The binder covers a largely basic surface of a HEPN domain-containing protein from Enterobacteriaceae, where helices and neighbouring loops present arginines, lysines and histidines. All structures and binding outcomes here are computed, reflecting how good each interface looks to a model, with no experiment behind them.

Target sequence: MDDYKQSAIRHFESAEILHNQQKYDTSAHLLGLAAECAIKDKCKITRADLTGVNGHLPDLFRIALRKVDMHHDRALHTLLKKNFFANWSINDRYSSDGKVTQEMLNNWFAETKQIFRHTGIKKK

Starting minibinder, 65 residues: MKKLIKKTKKQRDILLTIMKILANLANKSDSEEAKMLFKEVDKVDKEIARLEDILEALEKAEANQ

This is the structural model for those sequences.
């Protein structure tokens, strides 16, 4: 029922462990999935919303924006318009070995933490 | 060490509540007041980010004991 909140936290915690083990490419992959879960939970994105489209970041932000009324939730609307995860891709075919630098990963961690703060996902 | 982590989490949670209140006020305000309130939201958000960095460091230190 509320799997997206639990999934977001689980993916984020796994990404933290992998970051500490210097497994940057896999850490980045899980981190992006954590951010997707937070957005899907907050914006109540359904399977119908994702039919026939790329449901992964960064494109997911555009899908979420269609569900958010700027006049009733300006803060969330602003969050979704930030250029977060611009260079992130669900598809690892571009390279998994050494393409994700520590700087890239640190930036995506900061972006995910901000998404968590604004979507109501709290780590224990 | 565990007590410091707990205190820092409490401070973070208080700031999260404040940020939500300010954001909700900005959603109900006219355009000029909302701009001012979002500046305050940004300030609180940055302080929360600082506390989260501190928490990460504290939790790593605790795990290494």
């Amino acid at each position: 029922m509320d799997d997206y909140k639990q999934s977001a936290i689980r993916h984020f915690e796994s990404a933290e462990i992998l970051h500490n083990q210097q497994k940057y490419d896999t850490s980045a992959h899980l981190l992006g999935l954590a951010a997707e879960c937070a957005i899907k939970d907050k914006c109540k994105i359904t399977r119908a919303d994702l039919t026939g489209v790329n449901g992964h970041l960064p494109d997911l932000f555009r899908i979420a924006l269609r569900k958010v009324d700027m006049h009733h939730d300006r803060a969330l609307h602003t969050l979704l318009k930030k250029n977060f995860f611009a260079n992130w891709s669900i598809n690892d075919r571009y390279s998994s070995d050494g393409k994700v630098t520590q700087e890239m990963l640190n930036n995506w961690f900061a972006e995910t933490k901000q998404i968590f703060r604004h979507t109501g996902i709290k780590k224990k | 060490m565990k007590k410091l982590i707990k205190k820092t989490k409490k401070q973070r949670d208080i700031l999260l509540t404040i940020m939500k209140i300010l954001a909700n006020l900005a959603n109900k305000s006219d355009s000029e007041e909302a701009k001012m309130l979002f500046k305050e939201v940004d300030k609180v958000d940055k302080e929360i980010a600082r506390l989260e960095d501190i928490l990460e460091a504290l939790e790593k230190a605790e795990a290494n004991q």

The binder lays two helices across two target patches, one around Arg74 and the other around Arg117. Each mutant is made from, and compared with, the best design so far, called the parent.

What happens with tyrosine in place of Ser29, a binder loop residue that grazes the target's Arg74?

Prediction: The mutant scores below the parent and is set aside. The model cannot place it reliably on the target. A bulky ring may suit this short turn poorly.

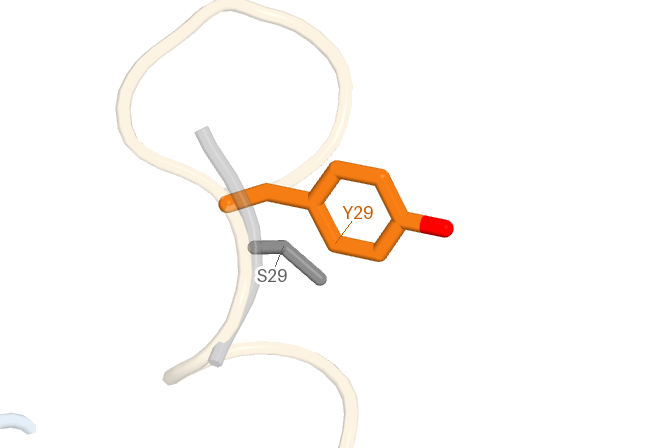
Tyrosine in place of Ser29, overlaid on the parent's pose, with no target residue near enough to draw; close-ups show old side chains gray, new ones orange and target residues blue. Here and below, any dashes link polar atoms that lie close in one sampled model; some don't hold up in repeat predictions, and the text doesn't count them.

Phe38, on the binder's second helix, rests against the target's Arg74 and Ala75. How does valine fare in its place?

Prediction: Binding is less likely, by the model, and Phe38 stays. No dependable complex emerges. Valine may be too short to reach the patch, and its branching is less favorable in helices.

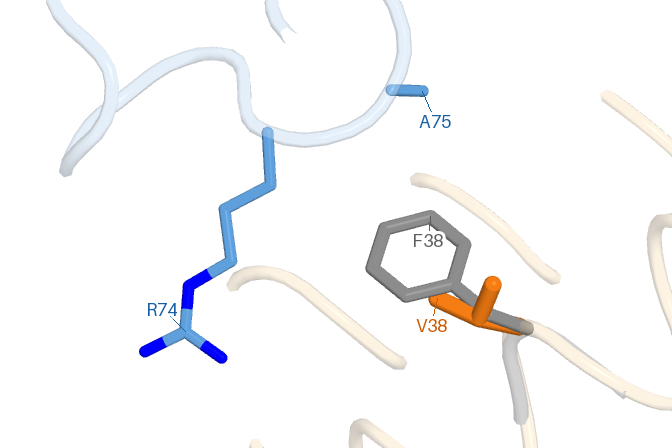
Valine in place of Phe38, overlaid on the parent's pose beside target Arg74 and Ala75.

What about tryptophan in place of Met19, which lies against the target's Arg117 and His118 from the first helix?

Prediction: Predicted affinity decreases, so methionine remains. The docking becomes uncertain, perhaps because a rigid indole cannot fit where a flexible chain does.

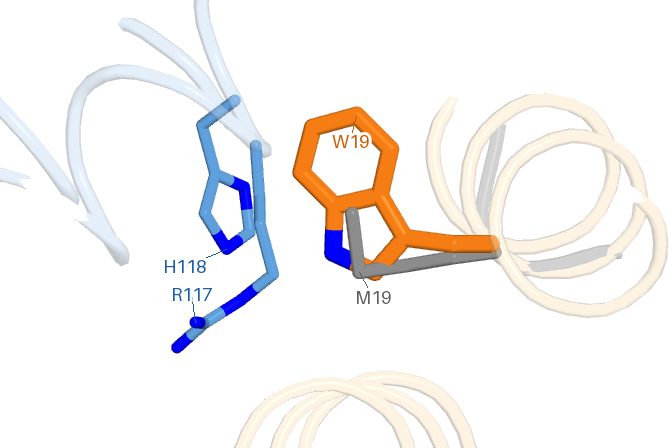
Tryptophan in place of Met19, overlaid near target Arg117 and His118.

Asp45, on the second helix, forms a salt bridge with the target's Arg117 and a hydrogen bond to its His118. What does asparagine do in its place?

Prediction: It scores below the parent and is dropped. No clear binding mode appears. Asparagine is similar in size but neutral, which suggests that the charge matters.

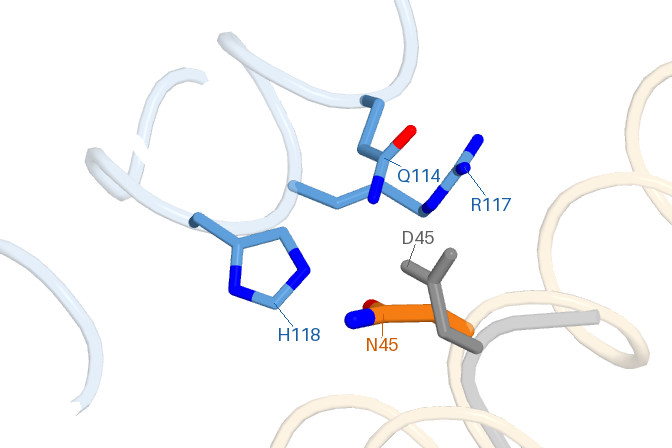
Asparagine in place of Asp45, overlaid near target Gln114, Arg117 and His118.

How does tyrosine fare in place of Leu16, a first-helix residue leaning on the target's Arg117?

Prediction: The mutant scores about level with the parent, which keeps leucine. Tyrosine contacts target Arg117 and Lys122 and hydrogen-bonds to the Arg117 backbone, while binder Phe38 gains contact with target Thr78. Added contacts need not improve a design.

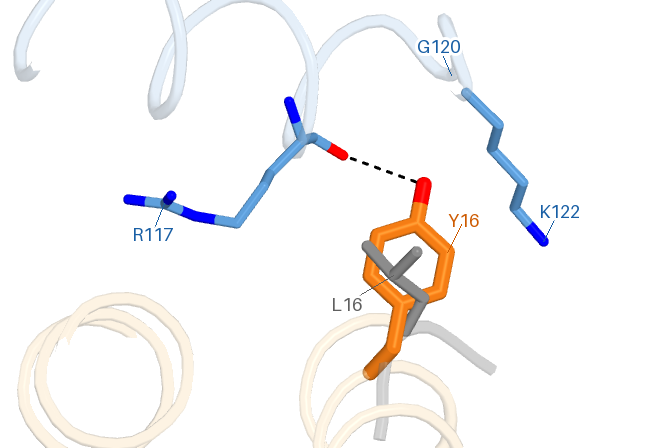
Tyrosine in place of Leu16, with target Arg117, Gly120 and Lys122.

Asn27, late in the first helix, touches the target's Asp73 and Arg74 and hydrogen-bonds to the backbone of Arg74 and Ala75. What if tyrosine takes its place?

Prediction: Modelled affinity decreases, and the parent stands. The mutant's position is unresolved; the ring may be too large to preserve those backbone bonds.

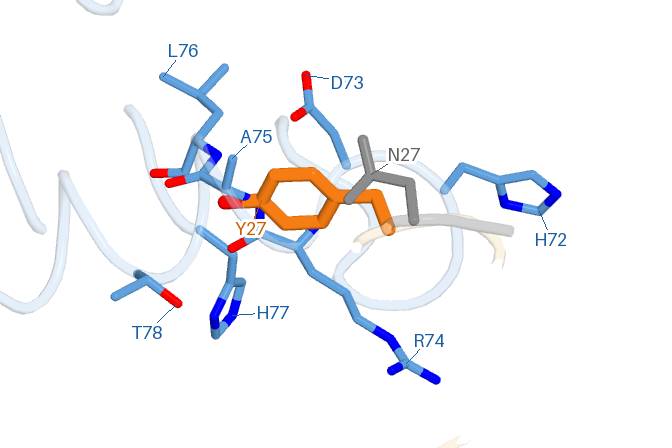
Tyrosine in place of Asn27, overlaid near target residues His72 through Thr78.

And lysine in place of Asn27, at that same backbone contact?

Prediction: This also scores below the parent and is discarded. It has no reliable placement. Lysine could in principle pair with target Asp73, but probably cannot reproduce the short amide's hydrogen bonds.

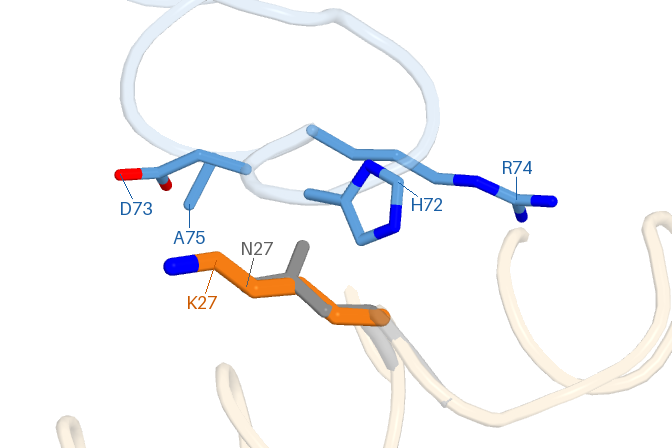
Lysine in place of Asn27, overlaid near target His72, Asp73, Arg74 and Ala75.

What comes of valine in place of Met19, the binder's contact with target Arg117 and His118?

Prediction: The model finds binding less likely, and methionine stays. The complex is poorly defined. Since both larger and smaller replacements lose ground, methionine's reach and flexibility may be what fits.

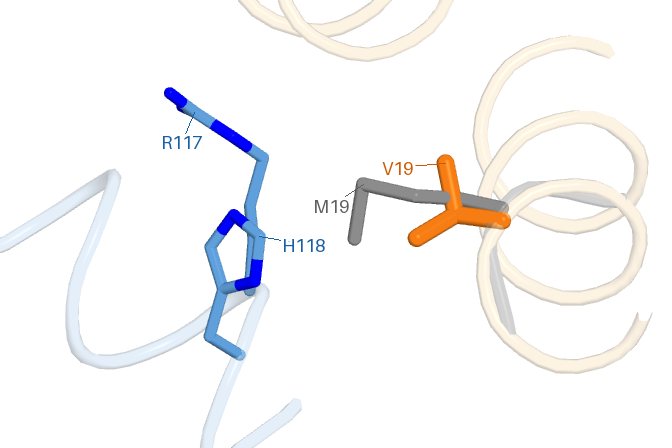
Valine in place of Met19, overlaid near target Arg117 and His118.

Lys60, toward the end of the second helix, only brushes the target's Asn20. What does glutamine do in its place?

Prediction: Predicted affinity decreases, so lysine is retained. The model gives no trustworthy docking, a result that so marginal a contact does not explain.

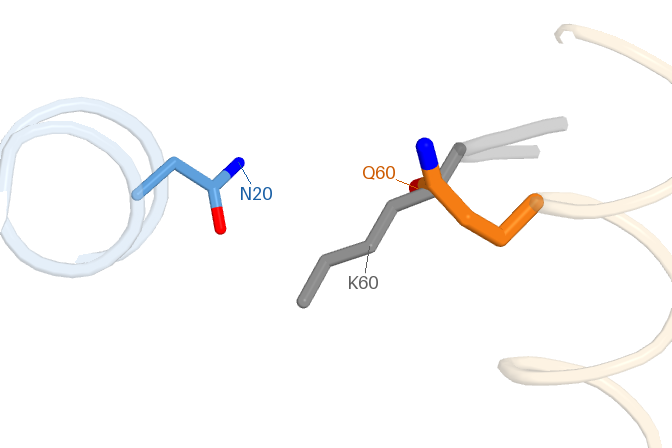
Glutamine in place of Lys60, with target Asn20.

What about alanine in place of Ile48, which presses on the target's Arg117 from the second helix?

Prediction: The mutant scores above the parent and replaces it. Alanine hardly reaches Arg117. Removing bulk may let that arginine settle between the binder's Asp45 and Glu52, and alanine also favors helices.

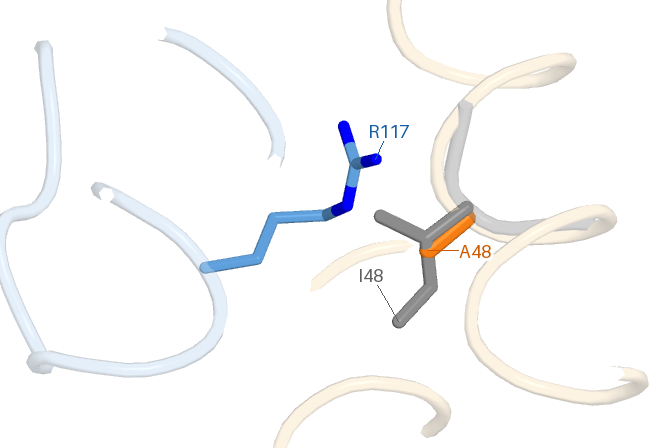
Alanine in place of Ile48, with target Arg117.

Asp42, on the second helix, makes only glancing contact with the target's Lys82. How does methionine fare in its place?

Prediction: It scores far below the parent, and aspartate stays. No settled complex is found. Losing an acid near a basic surface may contribute, though the faint contact does not account for so large a drop.

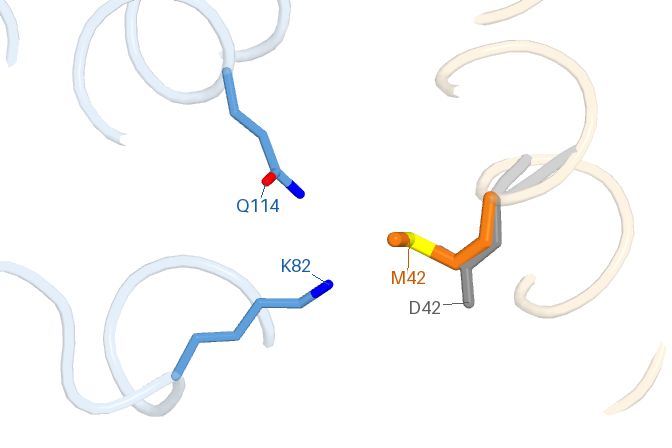
Methionine in place of Asp42, overlaid near target Lys82 and Gln114.

What happens with aspartate in place of Asn27, the binder's link to the backbone of target Arg74 and Ala75?

Prediction: Predicted affinity increases, and the mutation joins Ala48 in the parent. Aspartate keeps the backbone hydrogen bonds despite the like charge of target Asp73 nearby, and binder Phe38 gains contact with target Thr78. A carboxylate of asparagine's size may accept those bonds more strongly.

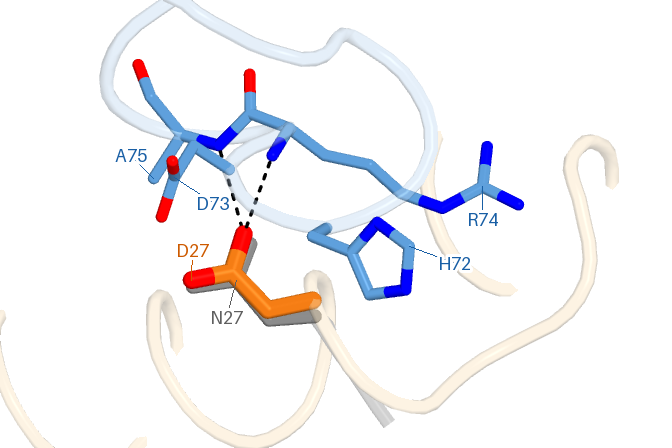
Aspartate in place of Asn27, with target His72, Asp73, Arg74 and Ala75.

The binder's Phe38 now touches target Arg74, Ala75 and Thr78. What does leucine do in its place?

Prediction: This mutant is far more likely to bind, by the model, and becomes the parent. Leucine keeps the Arg74 and Ala75 contacts but not Thr78. Elsewhere, binder Asp27 meets target His72, binder Ala34 meets target Arg74, and binder Asp45 hydrogen-bonds to target Gln114. Binder Arg12 loses contact with target Lys122, and a salt bridge from binder Asp42 to target Lys82 disappears. Leucine may let the helices seat better than phenylalanine does, while retaining reach that valine lacks.

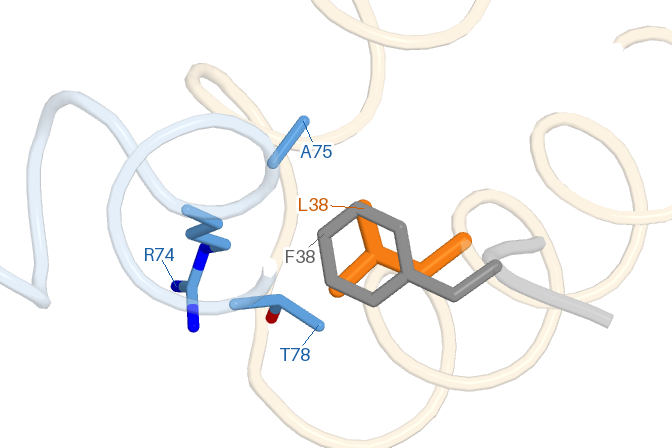
Leucine in place of Phe38, with target Arg74, Ala75 and Thr78.

What about aspartate in place of Ala49, a second-helix residue that just skims the target's Arg117?

Prediction: Computed affinity decreases sharply, so alanine remains. The binder's placement becomes unreliable. Another acid between its Asp45 and Glu52 may repel them or crowd their pairing with the arginine.

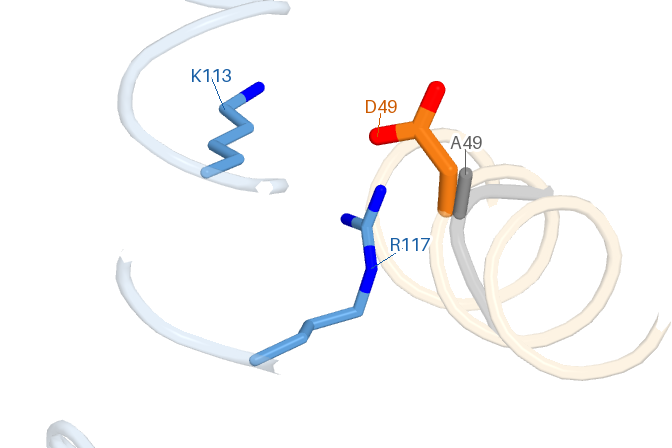
Aspartate in place of Ala49, overlaid near target Lys113 and Arg117.

The binder's Asp27 lies against target His72 and Asp73 and hydrogen-bonds to the Arg74 backbone. What if tyrosine takes its place?

Prediction: The mutant scores far below the parent and is not kept. As with the earlier tyrosine here, no clear docking results, again suggesting that the site needs a short hydrogen-bond acceptor.

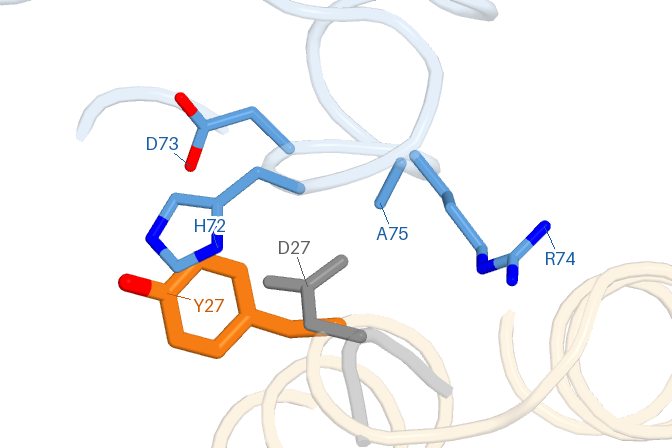
Tyrosine in place of Asp27, overlaid near target His72, Asp73, Arg74 and Ala75.

How does glutamate fare in place of Lys9, a first-helix residue in slight contact with the target's Lys124?

Prediction: Expected affinity is essentially unchanged, and the parent keeps lysine. Glutamate makes no lasting target contact, although binder Asp42 regains its salt bridge with target Lys82. The position is probably too peripheral for charge reversal to matter.

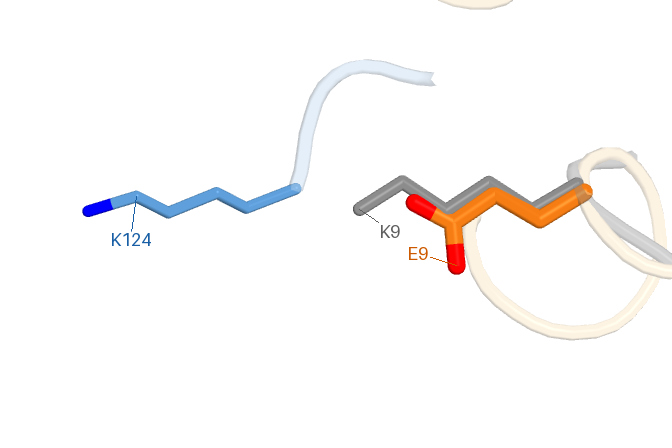
Glutamate in place of Lys9, with target Lys124.

The best design carries aspartate in place of Asn27, leucine in place of Phe38 and alanine in place of Ile48. It scores far above the start, with a confidently predicted interface.

Final sequence: MKKLIKKTKKQRDILLTIMKILANLADKSDSEEAKMLLKEVDKVDKEAARLEDILEALEKAEANQ

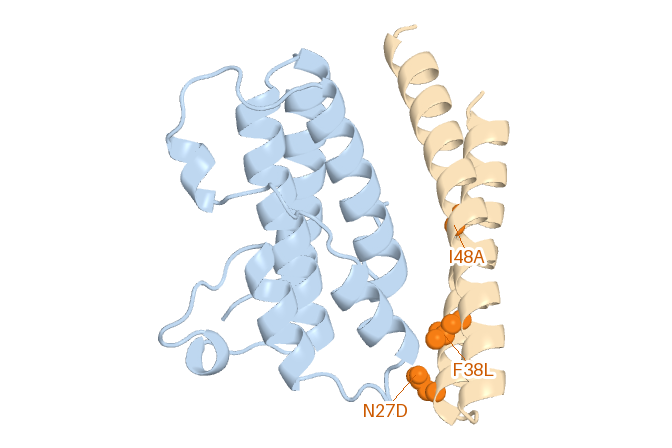
The final complex, with the target pale blue, the binder pale orange and side chains that differ from the start as orange spheres.

What does this target want from a binder?

Around target Arg74, the predictions favor a short hydrogen-bond acceptor at binder position 27, with aspartate the best tried, and a medium-sized hydrophobic residue, leucine, at 38. The binder's Ala34 also touches this arginine, and the backbones of its Ala26 and Ser29 hydrogen-bond to it.

Around target Arg117, they favor an acid at binder position 45, flexible methionine at 19, leucine or tyrosine at 16, and small alanines at 48 and 49. Binder Glu52 and Glu56 form modelled salt bridges with target Arg117 and Lys113 respectively, though no mutant tests them.

The predictions disfavor bulky or long side chains at binder position 27, tyrosine at 29, valine at 19 or 38, tryptophan at 19, and the neutral replacements tried for Asp42, Asp45 and Lys60. Even on this basic surface, an added acid depends on placement: it is favored at 27, makes little difference at 9 and is strongly disfavored at 49.